# Side-chain swaps in a nanobody against a Bacteroidota dehydratase

This site on a Bacteroidota 3-hydroxyacyl-ACP dehydratase poses a mixed chemical problem. Methionine, leucine and isoleucine side chains lie among polar, partly charged loops, so a binder must cover greasy surface without stranding polar groups. All structures and binding changes described here are model predictions, not observations.

Target sequence: MLLNDLYTIDKIIPRDTGNTILVEIRLNPDHDIFKGHFPGDPVLPGVCIIQILKEIVSRQMRMDLLIDKIISARFLSIIDPGADTVINFDLELESGTKDTHILCNASIYSGTKVFCRYKGTFKLLQK

Starting nanobody: DVQLVESGGGLVQAGGSLRVSCAASGRTSSIKTSGWFRQAPGKEREFVAAILLVNGNTYYADSVKGRFTISRDSAKNTVYLQMNSLKPEDTAVYYCAAARKWLFNLRGLGKNADYWGQGTQVTVSS

The predicted pose of the binder on its target:
């Protein structure tokens, strides 16, 4: 679990209409992962973006999740944890074709700089 | 299509309790968020309570917090509103509403509802 280790959540804003949520996170730029990825040139790995997304969605659903499918993941800009410390996750969540699945569309950005656009499914683990 | 039918309304004395039910039929798997509204004579319809069906998260209007409880029976496709410590100002027609979307801001159910019931009258006498 990367929450409260690699990042913290500053804000969660469910929107007034529809099924969308804005989540603002703050990266820990001193985290050991950035020593290895990459020495002198810290970059948040794309797999960490997806793991953070899963953790955010799991928190909103109050359920454990598995990654089911990554339909599309476009990594448009590198995240420098020192320069891009505060990041927005703008999520749209809906039931998949099966009731046990979540369809997630997400934009990950800071200001006008878009880091990632994601579409995929998570499988809900029943309690 | 989905149909919502409320039941359980009636006359009750102040301080009493009443449970209203909202039974869904048709394409009930499409319902993701459910809730209750009420309308007293001469007043606008107001939000009472809502539940996000996937995770059970609830939200209540301030005027009913601590007295009313929304719950669900997923096997019966039914949502309940348990109303305790009833007051004359709770007198209203109670409407069930449902949306096909997961609403993470439950206060938004009125703007997002796809389906409404016909209502059930609740009358609280002094």
């Amino acid at each position: 679990m990367l929450l409260n280790d690699l990042y913290t959540i500053d804000k969660i804003i469910p929107r007034d209409t529809g099924n969308t949520i804005l989540v603002e996170i703050r990266l820990n730029p001193d985290h050991d992962i950035f020593k290895g990825h990459f020495p002198g040139d810290p970059v948040l790995p794309g797999v960490c973006i997806i793991q953070i997304l899963k953790e955010i969605v799991s928190r909103q659903m109050r359920m454990d999740l598995l990654i089911d499918k990554i339909i599309s993941a476009r990594f448009l800009s590198i995240i420098d944890p020192g320069a891009d410390t505060v990041i927005n996750f703008d999520l749209e969540l809906e039931s998949g074709t099966k009731d046990t699945h979540i369809l997630c569309n997400a934009s990950i950005y800071s200001g006008t700089k878009v880091f990632c656009r994601y579409k995929g499914t998570f499988k809900l683990l029943q309690k | 299509d989905v149909q919502l039918v409320e039941s359980g309304g009636g006359l009750v004395q102040a301080g009493g309790s009443l449970r209203v039910s909202c039974a869904a039929s048709g394409r009930t798997s499409s319902i993701k968020t459910s809730g209750w509204f009420r309308q007293a004579p001469g007043k606008e319809r107001e939000f009472v309570a809502a539940i996000l069906l996937v995770n059970g998260n609830t939200y209540y209007a301030d005027s009913v917090k601590g007295r009313f409880t929304i719950s669900r029976d997923s096997a019966k496709n039914t949502v309940y509103l348990q109303m305790n410590s009833l007051k004359p100002e709770d007198t209203a027609v109670y409407y069930c509403a449902a949306a096909r979307k997961w609403l993470f801001n439950l206060r938004g159910l009125g703007k997002n509802a796809d389906y409404w019931g016909q209502g059930t009258q609740v009358t609280v006498s002094s």

Numbering is sequential along each chain, with no antibody scheme applied. At the start, the binder's CDR3 sets Trp102 and Phe104 against a hydrophobic patch that includes the target's Ile21, Met61, Leu93 and Ile102. CDR2 meets target residues 60–62, and CDR1 reaches Ser95 and Asp99. Each mutant is made from, and compared with, the working design, meaning the best so far.

## F104Y/N112T

The calculation strongly disfavors F104Y/N112T. In CDR3, Phe104 rests on the target's Ile21, Met61 and Leu93, while Asn112 hydrogen-bonds to the backbone of target Gly18. The mutant has no reliable pose. A hydroxyl may be costly in that greasy patch, or threonine may not reach the backbone; the two cannot be separated.

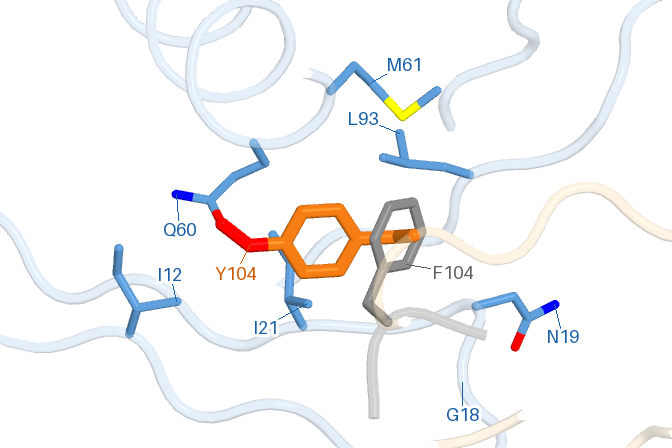
F104Y near target Ile21, Met61 and Leu93, with the old side chain gray, the new one orange and target residues blue. Here and below, any dashes link polar atoms that lie close in one sampled model; the description keeps to bonds found in a majority of the models.

## F104L

F104L alone has a large negative predicted effect. Leucine keeps the target's Ile21 and Leu93 and makes a backbone hydrogen bond with Gly18, but loses Met61. Binder Val54 also leaves that methionine, and Asn112 loses its hydrogen bond. The broad ring probably spans the patch better than a smaller, branched chain.

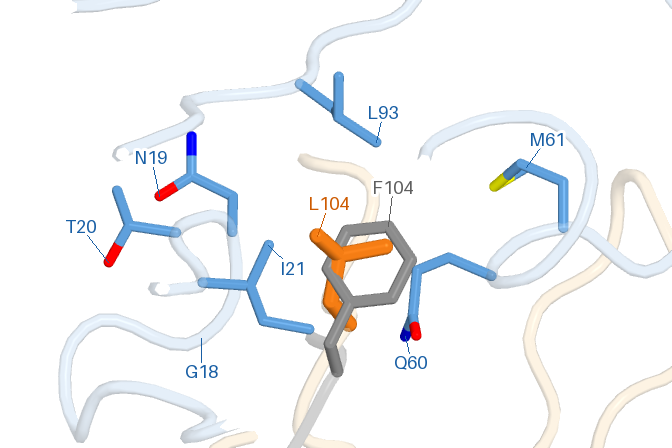
F104L with target Gly18, Ile21, Met61 and Leu93.

## N55V/N57S

N55V/N57S is heavily disfavored by the calculation. These CDR2 asparagines hydrogen-bond to the target's Gln60 backbone and Arg62, respectively. Valine has no polar group and serine has less reach, so both bonds may be lost, though no dependable pose emerges to show it.

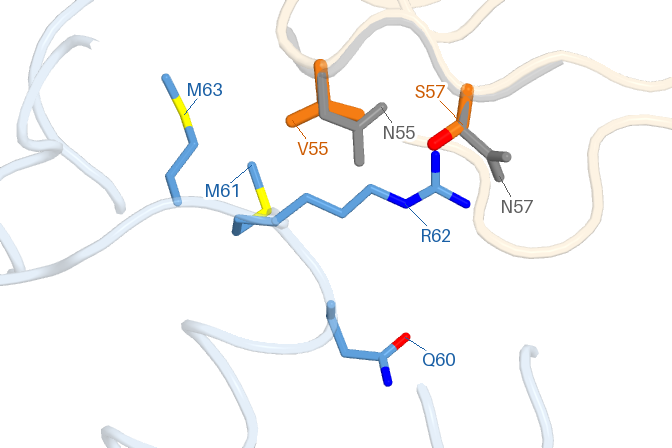
N55V/N57S laid onto the earlier design's pose, beside target Gln60, Met61 and Arg62.

## L103Y/N112R

For L103Y/N112R, the predicted effect is sharply negative. Both CDR3 positions lie against the target's loop around Gly18, where Leu103 packs and Asn112 binds the backbone. Two larger side chains could crowd that loop, but the model cannot place this mutant with confidence.

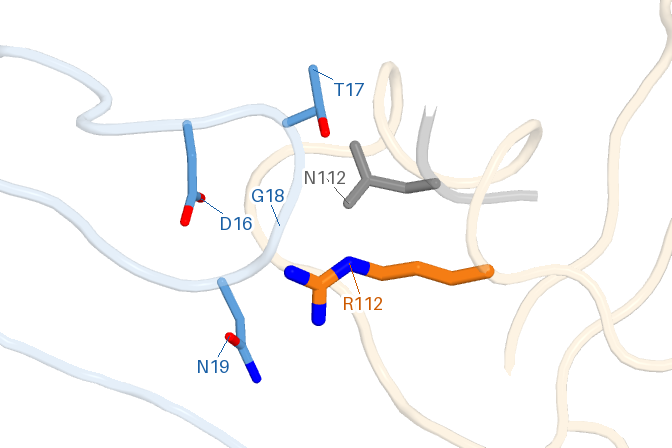
N112R beside target Asp16, Thr17, Gly18 and Asn19.

## N105I

The single swap N105I is strongly disfavored by the calculation. Asn105 in CDR3 touches the target's Pro14 and hydrogen-bonds to Asp16. The mutant's pose is uncertain, but a branched hydrocarbon plausibly suits this polar edge poorly.

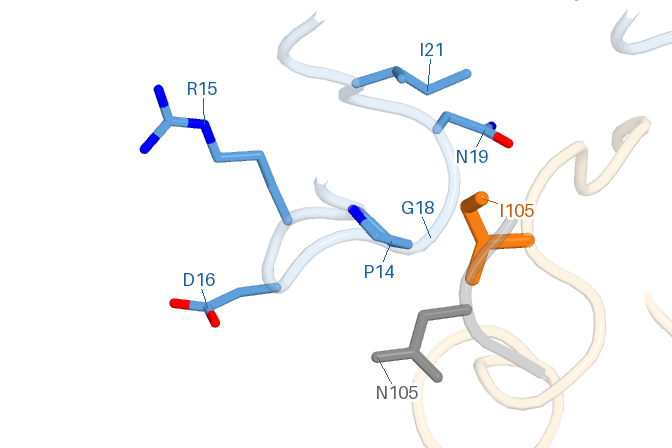
N105I near target Pro14, Asp16 and Gly18.

## N55Y/R107I

N55Y/R107I comes out far behind in the calculation. It replaces the small amide bound to the target's Gln60 backbone with a bulky ring, and alters a CDR3 arginine that has no lasting target contact. Position 55 is the more obvious suspect, but there is no trustworthy pose to check.

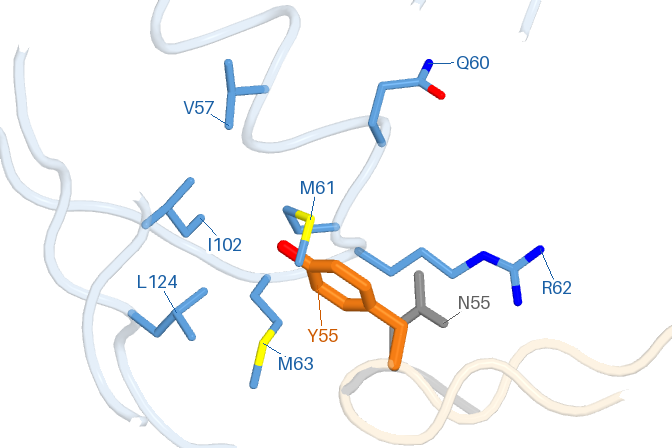
N55Y laid onto the earlier design's pose, near target Gln60, Met61 and Arg62.

## W102H

With W102H, the predicted effect is large and negative. Trp102 covers the target's Met61, Leu93, Glu94, Ser95 and Ile102. Histidine is smaller and more polar, and probably cannot replace that hydrophobic cover. No clear binding arrangement is found.

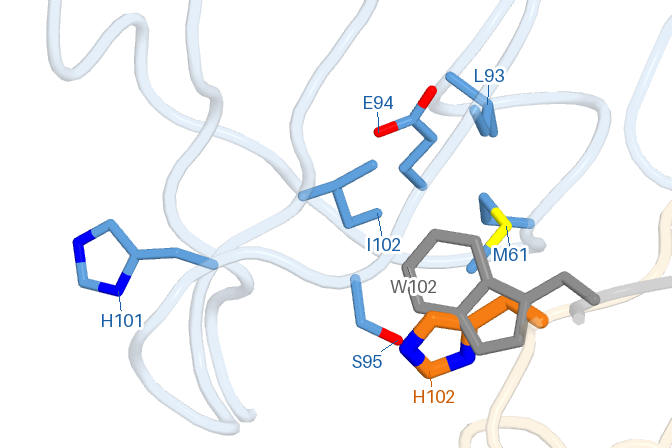
W102H among target Met61, Leu93, Glu94, Ser95 and Ile102.

## S29R/N55Y/W102Y/F104L

The calculation disfavors S29R/N55Y/W102Y/F104L by a wide margin. The nanobody shifts: Tyr55 reaches the target's C-terminal stretch around Leu124, Tyr102 bonds to the Asp99 backbone but leaves Leu93, and Leu104 leaves Met61. Arg29 only grazes target Asp99. The new contacts apparently do not compensate for shrinking both central aromatics, although only F104L has been seen alone.

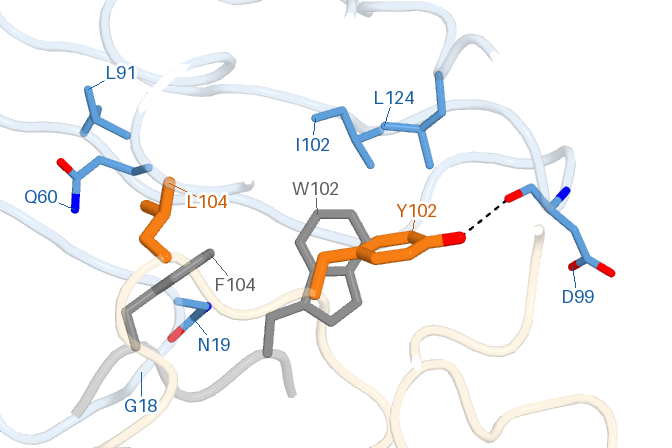
F104L/W102Y with target Gly18, Gln60, Leu91, Asp99, Ile102 and Leu124.

## S34M/K101L/W102F/N112S

S34M/K101L/W102F/N112S leaves predicted binding about unchanged, and the working design stays. In a shifted pose, Phe102 covers the target's Met61, Met63 and Ile102, while Leu101 picks up Glu94 and Ser95, which tryptophan had covered. Ser112 bonds to the target's Thr17 backbone, and Met34 makes no steady contact. Leucine may be making up for the smaller ring next door.

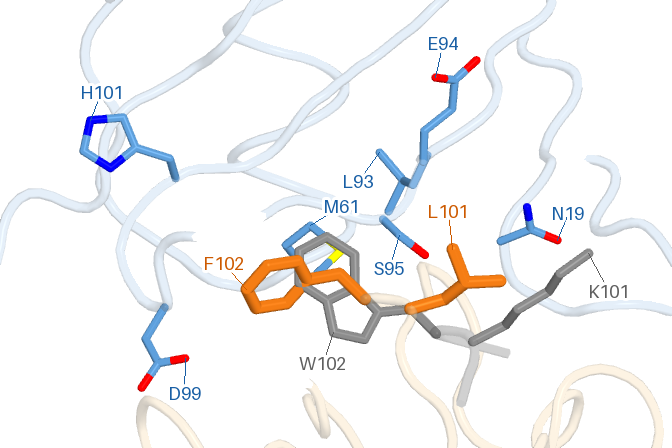
W102F/K101L near target Asn19, Met61, Leu93, Glu94 and Ser95.

## N57R/K101Q/L103Y/G108A

The predicted effect of N57R/K101Q/L103Y/G108A is strongly negative. Arg57 brings a positive charge to a position that bonded to target Arg62, which could cause repulsion. The other swaps all face the target's 16–19 loop. Without a credible pose, no single swap can be blamed.

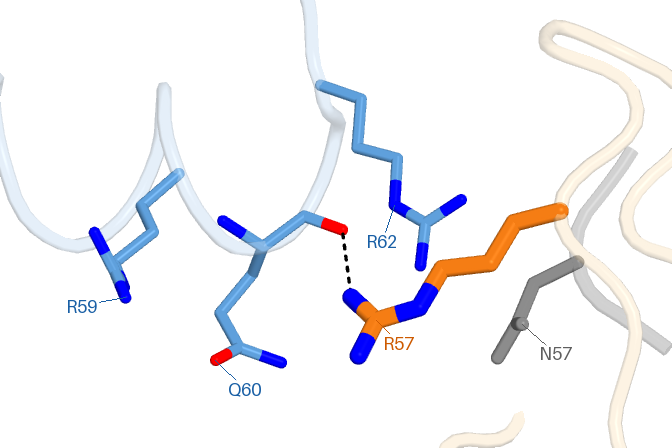
N57R beside target Arg59, Gln60 and Arg62.

## L52R/N57V/T58A/N105H

L52R/N57V/T58A/N105H is favored by the calculation and becomes the working design. Leu52 in CDR2 had no steady contact; in the shifted pose, Arg52 packs on target Met61 and hydrogen-bonds to its backbone. Arginine suits such a spot, having a hydrocarbon stem and a donor tip.

Val57 packs on target Arg62 where asparagine had bonded, Asn55 now binds the Arg62 backbone, and Ala58 has no steady contact. His105 keeps target Pro14 and exchanges the Asp16 bond for a backbone bond with Gly18. The credit belongs to the four swaps together.

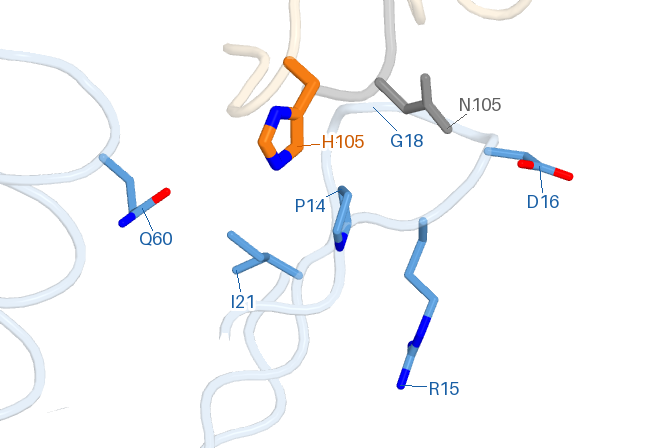
N105H with target Pro14, Asp16 and Gly18.

## K32W/G108R

K32W/G108R has a steeply negative predicted effect. In CDR1, Trp32 trades lysine's contact with target Asp99 for Ser95, His101, Ile102 and Leu124. In CDR3, Arg108 bonds to the backbone of target Arg15 and Asp16, a loop that glycine only brushed. However, the pose moves, and binder Arg52 and Asn55 lose their backbone bonds. The added bulk seems to pull CDR2 out of place.

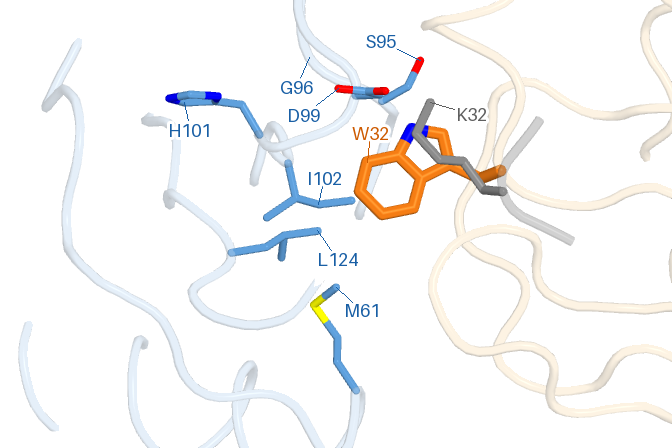
K32W near target Ser95, Asp99, His101, Ile102 and Leu124.

## N55T/W102F

The calculation strongly disfavors N55T/W102F. Thr55 touches target Met63 but lacks asparagine's bond to the Arg62 backbone. Phe102 keeps the target's Met61 and Ile102 while giving up Met63, Leu93, Thr100 and a bond to the His101 backbone. Either loss could matter. W102F was tolerated earlier alongside Leu101, so its cost may depend on its surroundings.

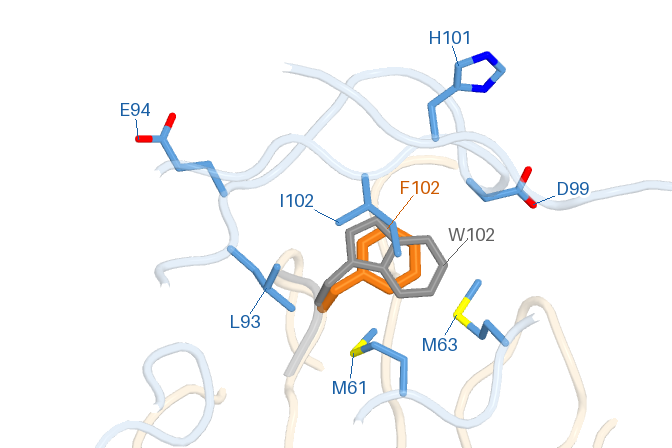
W102F among target Met61, Met63, Leu93, His101 and Ile102.

## S29D

The predicted effect of S29D is positive, and this CDR1 swap joins the working design. Ser29 had hydrogen-bonded to target Asp99; aspartate makes no steady contact, and binder Lys32 also leaves Asp99. Meanwhile CDR2 gains: Arg52 reaches target Met63, Val54 meets Thr100, and the Ala58 backbone bonds to Arg62. Like charges may nudge CDR1 away and let CDR2 settle, but the local contacts alone do not explain the gain.

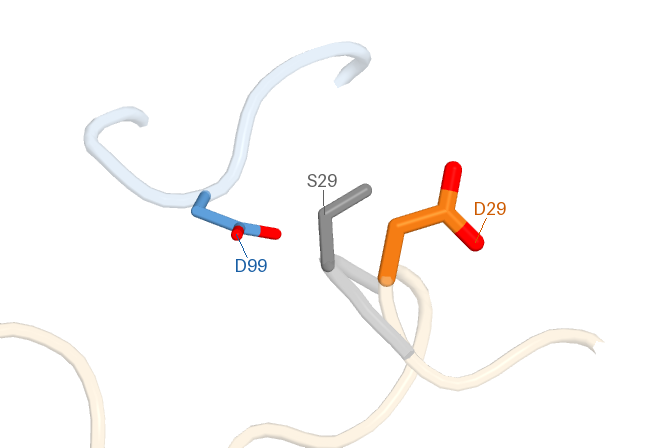
S29D and target Asp99.

## R52M

R52M is disfavored by the calculation, and by a large amount. Methionine keeps target Met63 but loses both the packing on Met61 and the bond to its backbone. The recent contacts of binder Val54 and Ala58 disappear too. This isolated swap suggests that arginine's polar tip helps seat CDR2, even between two target methionines.

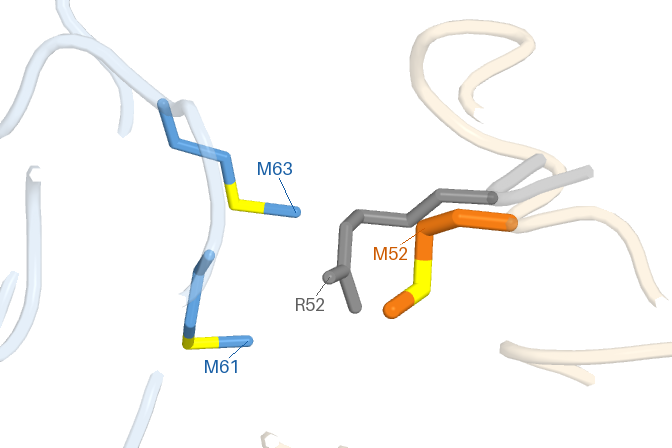
R52M beside target Met61 and Met63.

## R107K/G108A

The calculation favors R107K/G108A, and both CDR3 swaps are carried forward. Neither arginine nor lysine at 107 holds a steady contact, and Ala108 only skims target Gly18. Binder Trp102 switches its hydrogen bond from the target's His101 backbone to that of Glu94. Alanine might stiffen the loop, but the contacts offer little explanation.

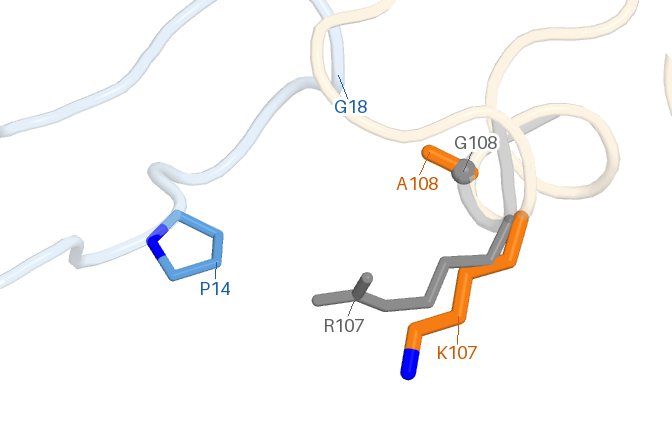
G108A/R107K near target Pro14 and Gly18.

## N112S

For N112S, the predicted effect is negative, so asparagine stays. Serine bonds to the backbone of target Thr17 instead of Gly18, and the bond from binder Trp102 returns to target His101. The longer amide seems to position CDR3 better. The same swap appeared in the earlier neutral mutant, where other changes may have masked a cost.

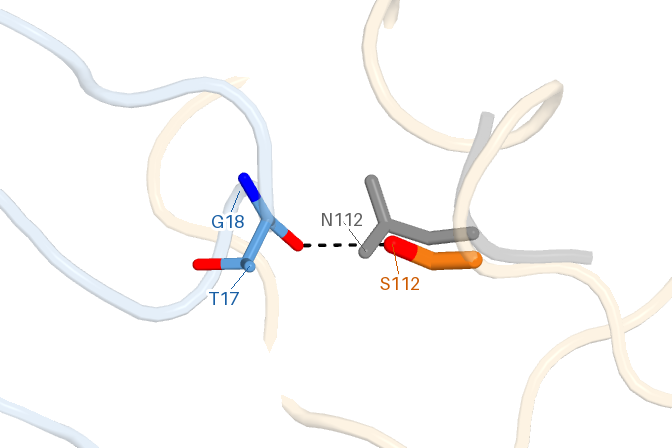
N112S beside target Thr17 and Gly18.

## The resulting design

The best design carries S29D/L52R/N57V/T58A/N105H/R107K/G108A. It is predicted to bind far better than the start, and its interface is modelled with confidence.

Final nanobody: DVQLVESGGGLVQAGGSLRVSCAASGRTDSIKTSGWFRQAPGKEREFVAAIRLVNGVAYYADSVKGRFTISRDSAKNTVYLQMNSLKPEDTAVYYCAAARKWLFHLKALGKNADYWGQGTQVTVSS

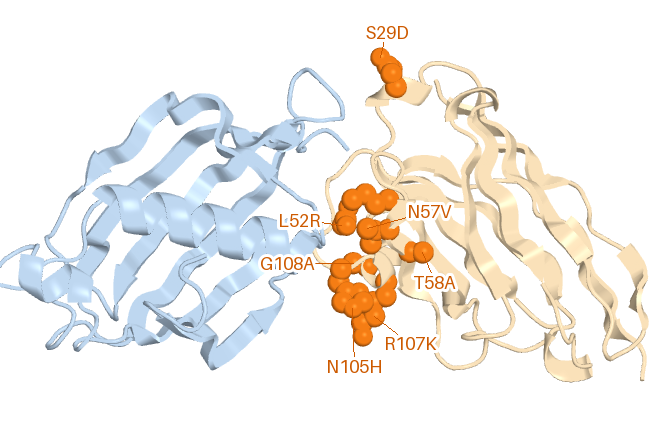
The final complex, with the target pale blue, the binder pale orange and side chains that differ from the start as orange spheres.

## What the target wants

The predictions favor two large aromatics in CDR3. Binder Trp102 covers the target's Met61, Met63, Leu93 and Ile102, while Phe104 covers Ile21, Met61, Leu91 and Leu93. Histidine at 102 and leucine at 104 are each strongly disfavored alone.

Around this core, they favor hydrogen bonds to the target's backbone: binder Arg52 to Met61, Asn55 to Arg62, and Asn112 to Gly18. Arginine at 52 and asparagine at 112 are supported by single swaps, while the evidence at 55 comes only from combinations. Binder Val54, Val57, Lys101 and Leu103 supply packing at the rim. Aspartate is preferred to serine at 29, apparently for indirect reasons.

The predictions argue against methionine at 52, isoleucine at 105 and serine at 112. They also warn against bulky additions at the rim that gain contacts of their own while displacing CDR2 from the target's Met61 and Arg62.